The site on this target, a NIPSNAP domain-containing protein from the TACK group, mixed aromatic rings, methionines and prolines with charged side chains. A binder therefore had to cover nonpolar surface without stripping water from charges it could not pair. The binder here was a nanobody, numbered sequentially along its chain rather than by an antibody scheme.

Target sequence: MLYIFNFNLKEYKVMEYQKFIKENEKTMVEHAPKGWKYMGTYFYVLGFGPYTAAQFWEISDYADFDTFRNHEDPTWLKLMERSMEFGTPEPTPAWLLREAGDTKITEPKKKP

Starting nanobody: EVQLVESGGGLVQAGGSLRLSCVASGISVSGFEFAWYRQPPGNERDWVATIFSEYTDYADSVKGRFTVSRDNAKNTLYLQMNSLEPEDTATYYCWDGLEEIWGQGTLVTVSS

Co-folded model of the target and the binder:
């Protein structure tokens, strides 16, 4: 499953946020909750709604939300708090996407 | 089962104070972003306040009058509302930002 944090950055903070992610991204991944795989941070470029940016994470199932909530790593929490300071104060909704099962194109298995 | 349950609403005179509570079950109030929203009669739901770890922020209309907090031992979020005005009349909701969970709301009526 793909979990997407949407957010809006303060207009004058976009370049500072990009620098923050570049400098701290590795540390963020090293201290992230178990089961949460970082996929990248992206800026919206054209016509996709009211958000400035999105951060993409991969998770396996709903139990990963409990792991996230119980994650009390001080480095993780401080990085998340610092990242909040770049954003506009009003929260933005997250999205959870599931891969459509049995729809991927796969190569046929060779028959013996 | 995951639930957020608001309480503490009621009728109060302008200039008065109320403390709202949001009791969480099935999830922890620590670990990620929570917020208070309000829906005035006949209007859309508006953001009021956000809390994430040590980070807090507020809508301009309530800054200096409202304070959001949490008690992790009681798994409860609070909204302390001081210097209440008739424009604060609304149904107040708590919201979990990780899984997009809403409470059922508690009505606050501020009389002039």
């Amino acid at each position: 499953m793909l979990y997407i944090f949407n957010f809006n950055l303060k207009e004058y903070k976009v370049m500072e946020y990009q620098k923050f992610i570049k400098e701290n991204e590795k540390t963020m991944v090293e201290h992230a909750p178990k089961g949460w795989k970082y996929m990248g941070t992206y800026f919206y470029v054209l016509g996709f709604g009211p958000y400035t940016a999105a951060q993409f994470w991969e998770i396996s199932d709903y139990a990963d939300f409990d792991t996230f909530r119980n994650h009390e790593d001080p480095t993780w929490l401080k990085l998340m708090e610092r990242s909040m300071e770049f954003g506009t104060p009003e929260p933005t909704p997250a999205w959870l996407l599931r891969e459509a099962g049995d729809t991927k194109i796969t190569e046929p298995k060779k028959k013996p | 089962e995951v639930q957020l349950v608001e309480s503490g609403g009621g009728l109060v005179q302008a200039g008065g104070s109320l403390r709202l509570s949001c009791v969480a079950s099935g999830i922890s109030v620590s670990g990620f972003e929570f917020a208070w929203y309000r829906q005035p009669p006949g209007n859309e739901r508006d953001w009021v306040a956000t809390i994430f770890s040590e980070y807090t922020d507020y809508a301009d209309s309530v800054k200096g009058r409202f304070t959001v907090s949490r008690d992790n031992a009681k798994n409860t979020l609070y909204l302390q509302m001081n210097s209440l005005e008739p424009e604060d009349t609304a149904t107040y909701y708590c919201w979990d930002g990780l899984e997009e969970i809403w409470g059922q709301g508690t009505l606050v009526t501020v009389s002039s």

All structures and binding outcomes were computed, and none was measured. Each trial applied two edits to the template, the best design up to that point, so neither edit could be judged alone.

## Trial 1: CDR1 and CDR2

G31R+E54F replaced Gly31, which grazed target Phe68 and Arg69, and Glu54, which grazed target Glu81. With these edits, binding was predicted to be much poorer. No reliable pose emerged. Two bulky side chains may have been hard to accommodate, but there were no contacts to confirm this.

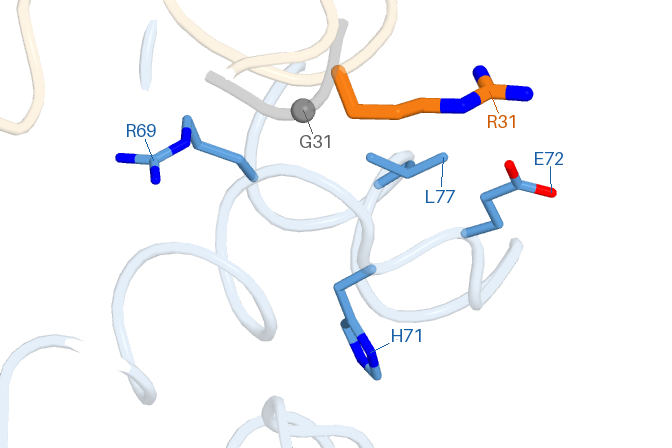
G31R is shown near target Arg69, His71, Glu72 and Leu77, with the old side chain gray, the new one orange and target residues blue. The close-ups each come from a single predicted structure, whose polar contacts are dashed; the discussion ignores those that don't recur across predictions.

## Trial 2: CDR2 and CDR3

D57Y+D96S altered Asp57, which lay against target Pro89, and Asp96, which formed a salt bridge with target Arg69. Binding dropped in the model. Tyr57 still met Pro89, but Ser96 had no stable partner, and binder Glu33 lost target Met84. Removing the charge pair was a plausible cause.

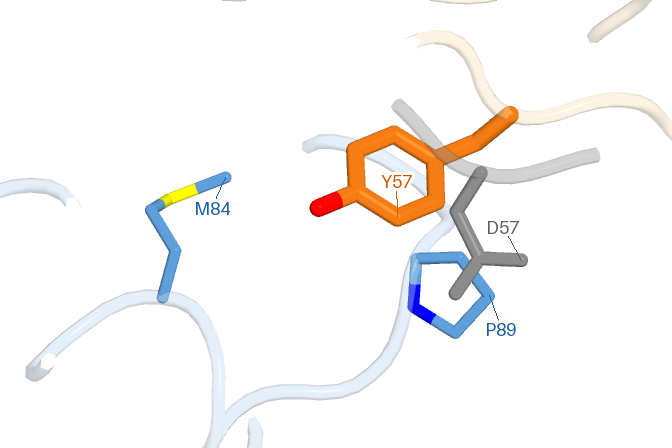
D57Y is shown with target Met84 and Pro89.

## Trial 3: CDR1

G31V+E33D branched the side chain at Gly31, beside target Phe68 and Arg69, and shortened Glu33, which rested on target Met84 and Pro91. The variant showed greatly reduced predicted binding and could not be placed confidently. Aspartate holds its charge closer to the backbone and may have offered too little hydrocarbon to those nonpolar partners.

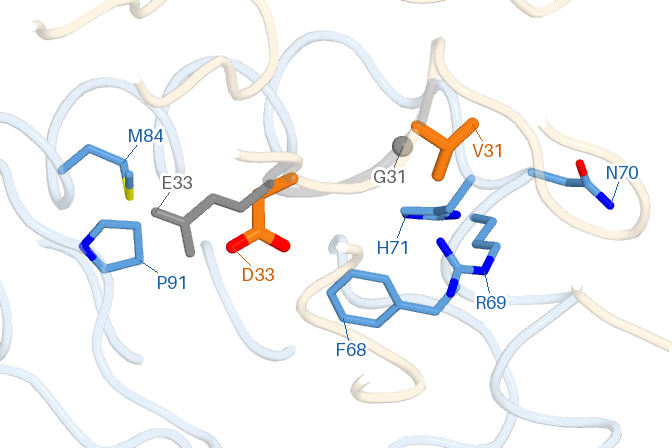
G31V+E33D is overlaid on the template's pose near target Phe68, Arg69, Met84 and Pro91.

## Trial 4: CDR2 and CDR3

F52Y+L98I changed Phe52, which covered target Met80, Glu81 and Met84, and Leu98, which packed against target Phe65, Phe68 and Arg69 while its backbone hydrogen-bonded to target Tyr3. The computed result was a large loss of binding.

Ile98 kept those interactions and added packing with target Tyr3, Phe5 and Trp36. Tyr52 lost Glu81, while binder Glu33 and Thr50 left target Met84 and Pro91, respectively. The added hydroxyl or the relocated branch may have unsettled the surrounding fit.

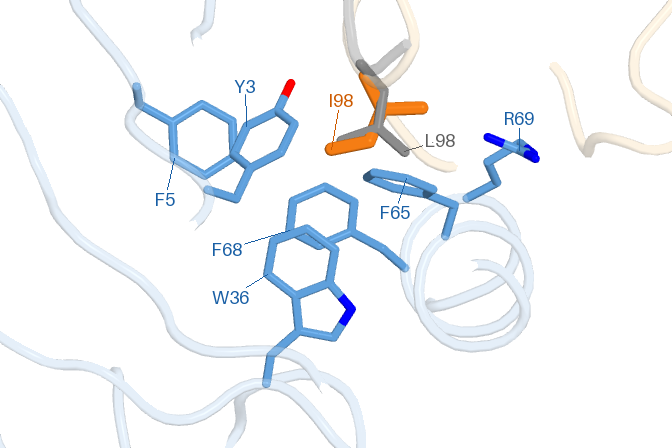
L98I is shown among target Tyr3, Phe5, Trp36, Phe65, Phe68 and Arg69.

## Trial 5: CDR2 and CDR3

F52I+L98Q again replaced Phe52, on the target's methionines, and Leu98, against its phenylalanines. Predicted binding under these edits was severely impaired, and the pose was uncertain. Glutamine probably suited the aromatic pocket poorly, since burying an amide is costly without hydrogen-bond partners.

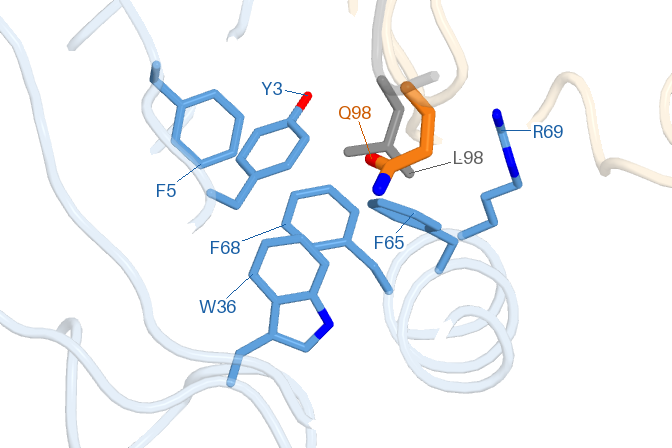
L98Q is overlaid on the template's pose among target Tyr3, Trp36, Phe65 and Phe68.

## Trial 6: CDR1 and CDR3

I27V+G97D trimmed Ile27, which leaned on target Arg69, and added a carboxylate at Gly97, whose backbone hydrogen-bonded to target Tyr3. The edits lowered predicted affinity.

Val27 retained Arg69, but Asp97 lost the hydrogen bond and only brushed target Tyr3, Pro91 and Thr92. Binder Ala35 gained target Pro91 as Thr50 lost it, and binder Glu100 added packing on target Ala94. The loop may have needed glycine's compactness to approach Tyr3.

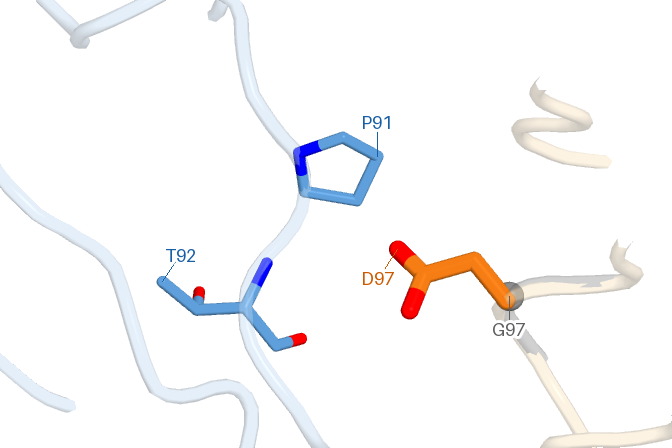
G97D is shown beside target Pro91 and Thr92.

## Trial 7: CDR1 and CDR3

S30D+L98V put a charge at Ser30, which skimmed target Arg69, and shortened Leu98 in the aromatic pocket. Binding was expected to be far poorer, and no dependable pose was found. Valine, which branches next to the backbone, may have matched the pocket less well than leucine.

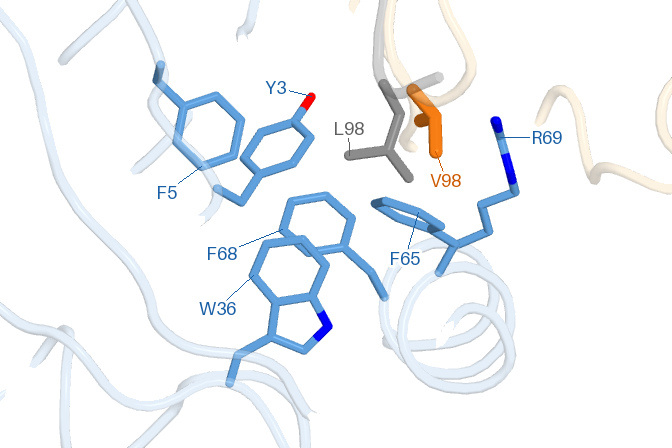
L98V is overlaid on the template's pose near target Phe65, Phe68 and Arg69.

## Trial 8: CDR2 and CDR3

T50M+L98I lengthened Thr50, which sat on target Pro91, and rebranched Leu98 beside target Phe65 and Phe68. Modelled binding fell. Met50 made only glancing contact with target Met84, Pro89 and Pro91, while Ile98 again reached additional aromatic rings. Looser packing at position 50 may have contributed, and the wider reach of isoleucine brought no net gain.

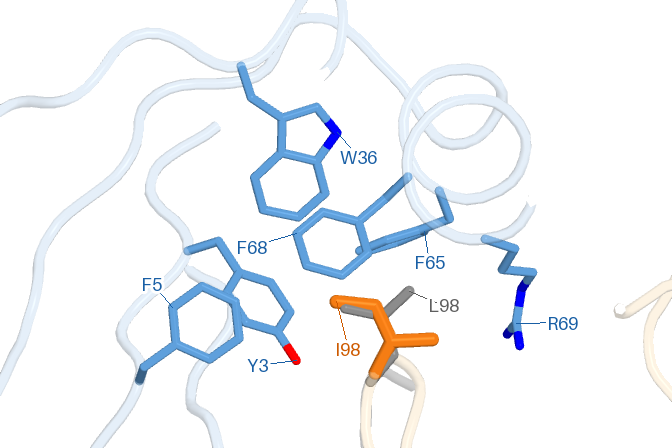
L98I is shown with target Tyr3, Phe5, Trp36, Phe65, Phe68 and Arg69.

## Trial 9: CDR2

F52T+S53A removed the Phe52 ring from target Met80, Glu81 and Met84, along with the Ser53 hydroxyl, at a position hydrogen-bonded to Glu81. The variant showed sharply reduced computed binding, with no trustworthy pose. CDR2 had probably lost both nonpolar cover and a polar anchor on this helix.

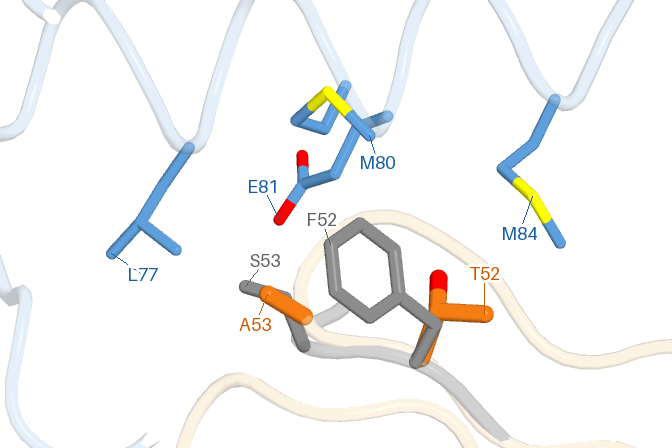
F52T+S53A is overlaid on the template's pose beside target Leu77, Met80, Glu81 and Met84.

## Trial 10: CDR1 and CDR2

S28T+E54K added a methyl group to Ser28, at the fringe of target Arg69, and reversed the charge of Glu54, near target Glu81. The predicted result was an improvement in binding, and the variant became the template.

Thr28 lightly touched target Arg69 and Asn70, Lys54 had no persistent contact, and binder Glu33 lost target Met84. These contacts did not explain the gain, although relief of repulsion from Glu81 could have helped.

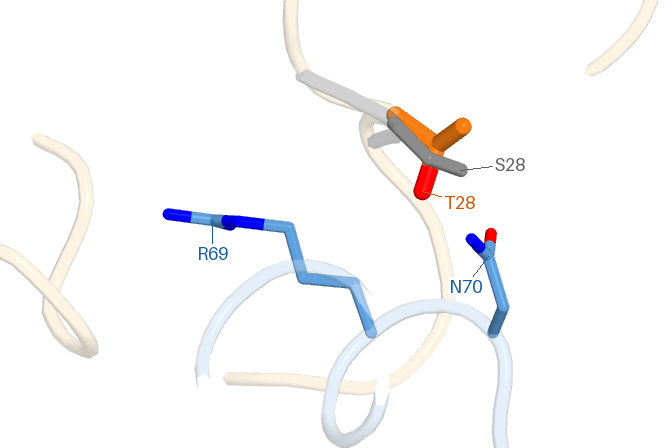
S28T is shown near target Arg69 and Asn70.

## Trial 11: CDR2 and CDR3

F52L+E100N replaced Phe52, on target Met80, Glu81 and Met84, and Glu100, which touched target Pro93 and hydrogen-bonded to the backbone of target Ala94. Modelled binding under these edits was improved, and both were carried forward.

Leu52 kept the two methionines, Asn100 made no lasting contact, and binder Lys54 gained a backbone hydrogen bond to Glu81. Leucine may have let CDR2 settle against the helix. Unlike isoleucine and threonine, it branches away from the backbone, and it lacks tyrosine's polar tip.

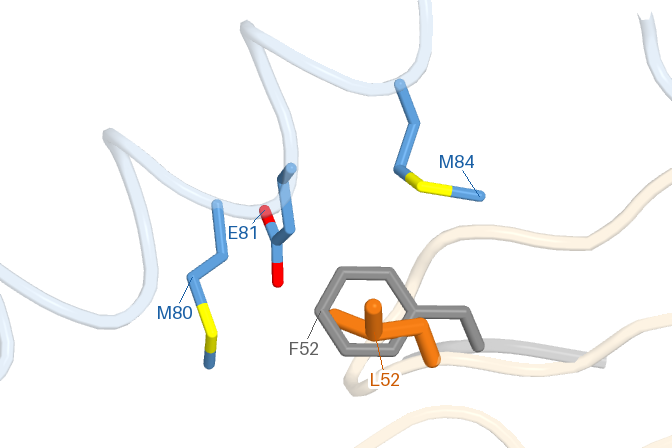
F52L is shown against target Met80, Glu81 and Met84.

## Trial 12: CDR1

I27S+T28E altered Ile27, which rested on target Arg69, and Thr28, which grazed target Arg69 and Asn70. The edits greatly lowered predicted affinity, and the binder shifted position.

Ser27 lost steady contact, and Glu28 only skirted target Asp66 and Arg69. Binder Val29 met target Tyr62 and Phe65, binder Phe32 exchanged target Phe5 and Met80 for Tyr3, and binder Glu33 left target Pro91. Isoleucine may have helped hold CDR1 in register.

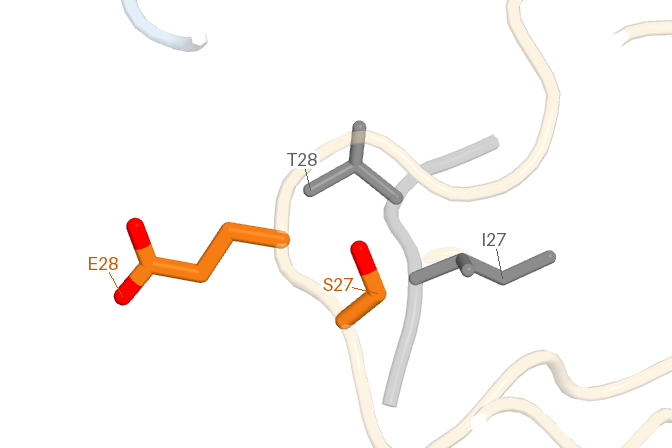
I27S+T28E is shown with the old binder overlaid on the new pose and no target residue close enough to draw.

## Trial 13: CDR2 and CDR3

Y55V+L98Y shrank Tyr55, which lay on target Met84, and enlarged Leu98 in the aromatic pocket. Binding was predicted to be much poorer, and no pose could be assigned with confidence. Tyrosine may have overfilled the pocket, while valine may have left Met84 less covered.

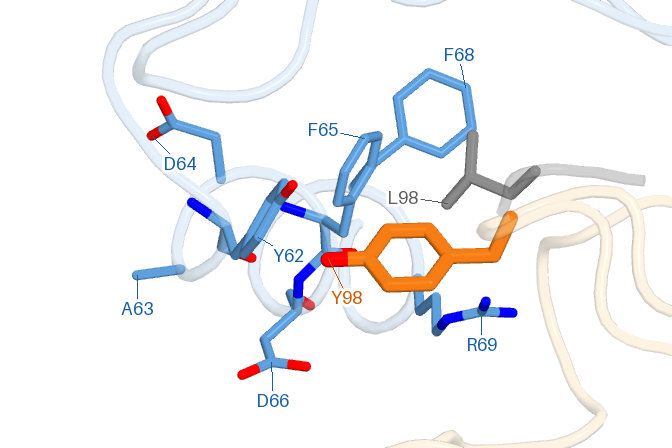
L98Y is overlaid on the template's pose near target Tyr62, Phe65, Phe68 and Arg69.

## Trial 14: CDR1 and CDR3

I27Q+W95L changed Ile27, against target Arg69, and Trp95, against target Pro91. Binding dropped steeply in the model.

Gln27 packed against Arg69 and hydrogen-bonded to it. Leu95 kept Pro91, which gained binder Ala35 and Tyr37 but lost Trp47. Binder Thr50 hydrogen-bonded to the backbone of target Pro89, and binder Phe32 left target Met80. Proline stacks well on aromatic faces, so this repacking may have been a poor substitute for the tryptophan rings.

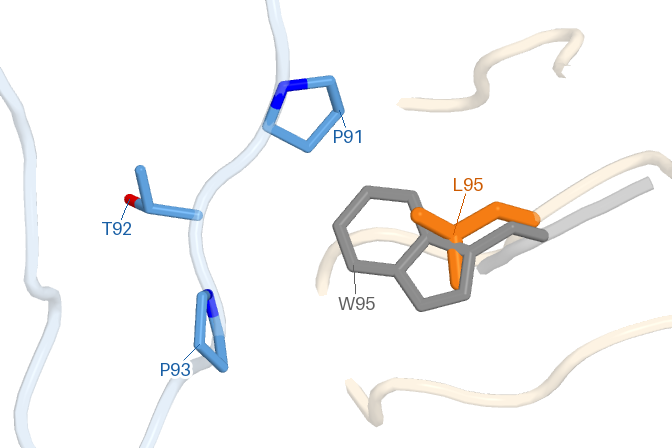
W95L is shown beside target Pro91, Thr92 and Pro93.

## Trial 15: CDR1 and CDR3

I27F+L98I replaced Ile27 and Leu98, both touching target Arg69, the latter from within the aromatic pocket. The variant showed reduced predicted binding.

Phe27 kept Arg69, and Ile98 touched the same rings as in earlier trials. Binder Ser30 gained a hydrogen bond to target Glu72, but binder Phe32 lost target Met80. A slightly displaced CDR1, or isoleucine's shape, may have outweighed the additions.

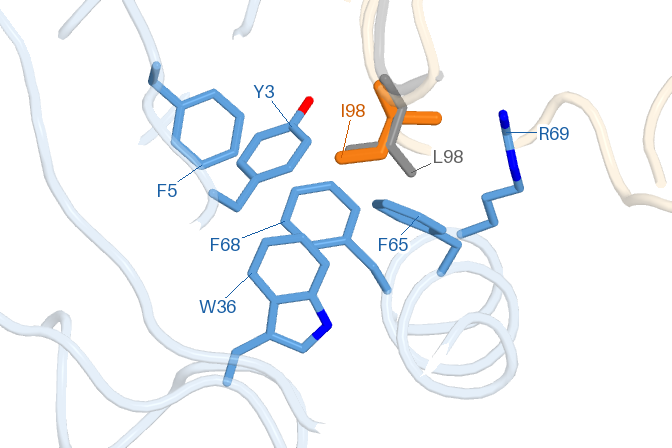
L98I is shown surrounded by target Tyr3, Phe5, Trp36, Phe65, Phe68 and Arg69.

## Trial 16: CDR1

S30G+G31P changed Ser30, which grazed target Arg69, and Gly31, which grazed target Phe68, Arg69 and Met80. The computed result was an improvement in binding, making this variant the template.

Gly30 remained marginal, whereas Pro31 packed against target Glu72 and Leu77. Unlike the arginine and valine tried there, proline ties its side chain back to the backbone. It may have fixed a useful turn while adding compact nonpolar contact, with glycine allowing the bend.

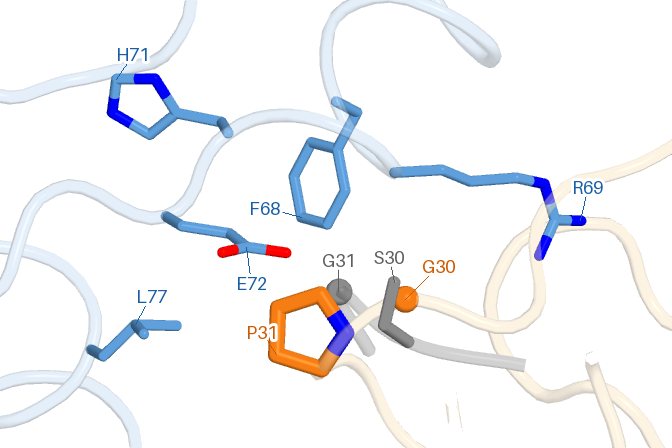
S30G+G31P is shown near target Phe68, Arg69, His71, Glu72 and Leu77.

## Trial 17: CDR3

W95S+D96N removed the Trp95 rings from target Pro91 and neutralized Asp96, the salt-bridge partner of target Arg69. Predicted binding under these edits was heavily impaired, with no credible pose. Nonpolar packing and charge pairing had probably been lost together.

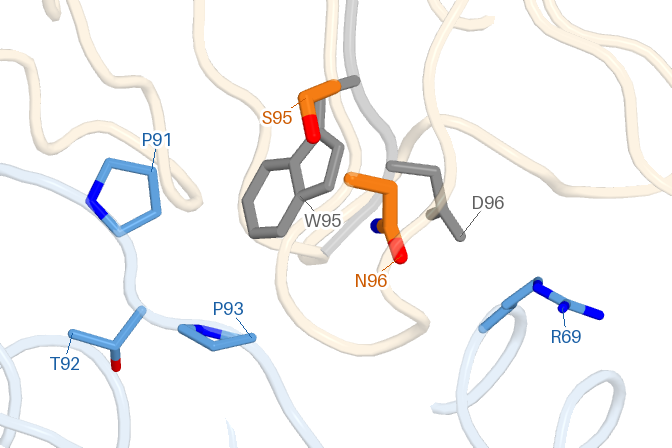
W95S+D96N is shown with target Arg69, Pro91, Thr92 and Pro93.

## Trial 18: CDR2 and CDR3

Y55D+D96P replaced Tyr55, on target Met84, and Asp96, paired with target Arg69. The edits lowered modelled affinity substantially and left the pose unresolved. Aspartate probably suited a methionine flanked by glutamates poorly, and proline could not supply the salt bridge.

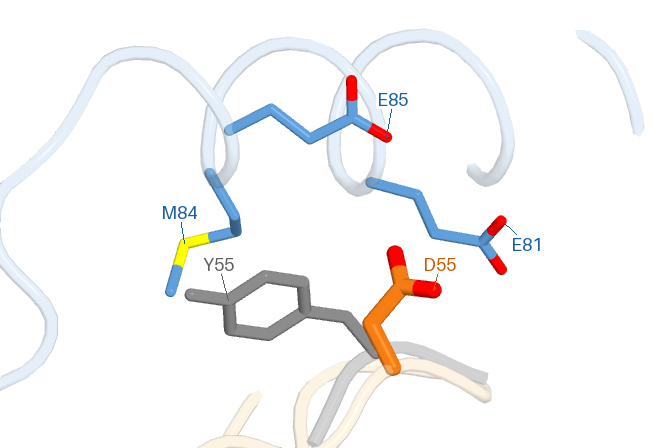
Y55D is overlaid on the template's pose near target Glu81, Met84 and Glu85.

## What the target favored

The best design came from trial 16 and carried S28T+S30G+G31P+F52L+E54K+E100N. It had a confidently modelled interface and was predicted to bind far better than the starting nanobody.

Final sequence: EVQLVESGGGLVQAGGSLRLSCVASGITVGPFEFAWYRQPPGNERDWVATILSKYTDYADSVKGRFTVSRDNAKNTLYLQMNSLEPEDTATYYCWDGLENIWGQGTLVTVSS

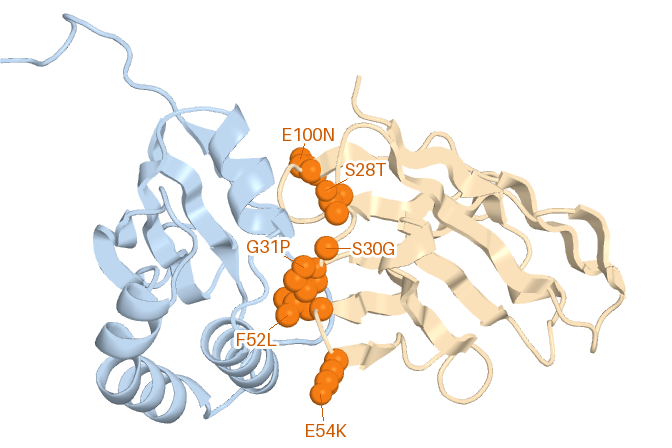
The final complex is shown with the target pale blue, the binder pale orange and side chains that differ from the start as orange spheres.

The predictions favored leucine at binder position 98, in the pocket of target Tyr3, Trp36, Phe65 and Phe68, with its backbone bonded to Tyr3 and glycine preceding it. Target Arg69 was best served by the acidic binder residues Asp96 and Glu99, with Ile27 alongside. The target's Pro89–Pro91 stretch suited the broad rings of binder Trp47 and Trp95, with binder Glu33 also on Pro91.

Target Met80 and Met84 favored nonpolar cover from binder Phe32, Leu52 and Tyr55. Beside target Glu81, the preferred arrangement was a hydrogen-bonding serine at binder position 53 and lysine at 54. A Gly30–Pro31 turn in the binder suited the edge at target Glu72 and Leu77.

Although no edit was isolated, the predictions argued against neutralizing binder Asp96, shrinking Trp95 or Tyr55, replacing Ile27, or putting beta-branched or polar side chains at positions 52 and 98. Extra contacts alone did not signal better predicted binding when side-chain shape or neighboring packing changed with them.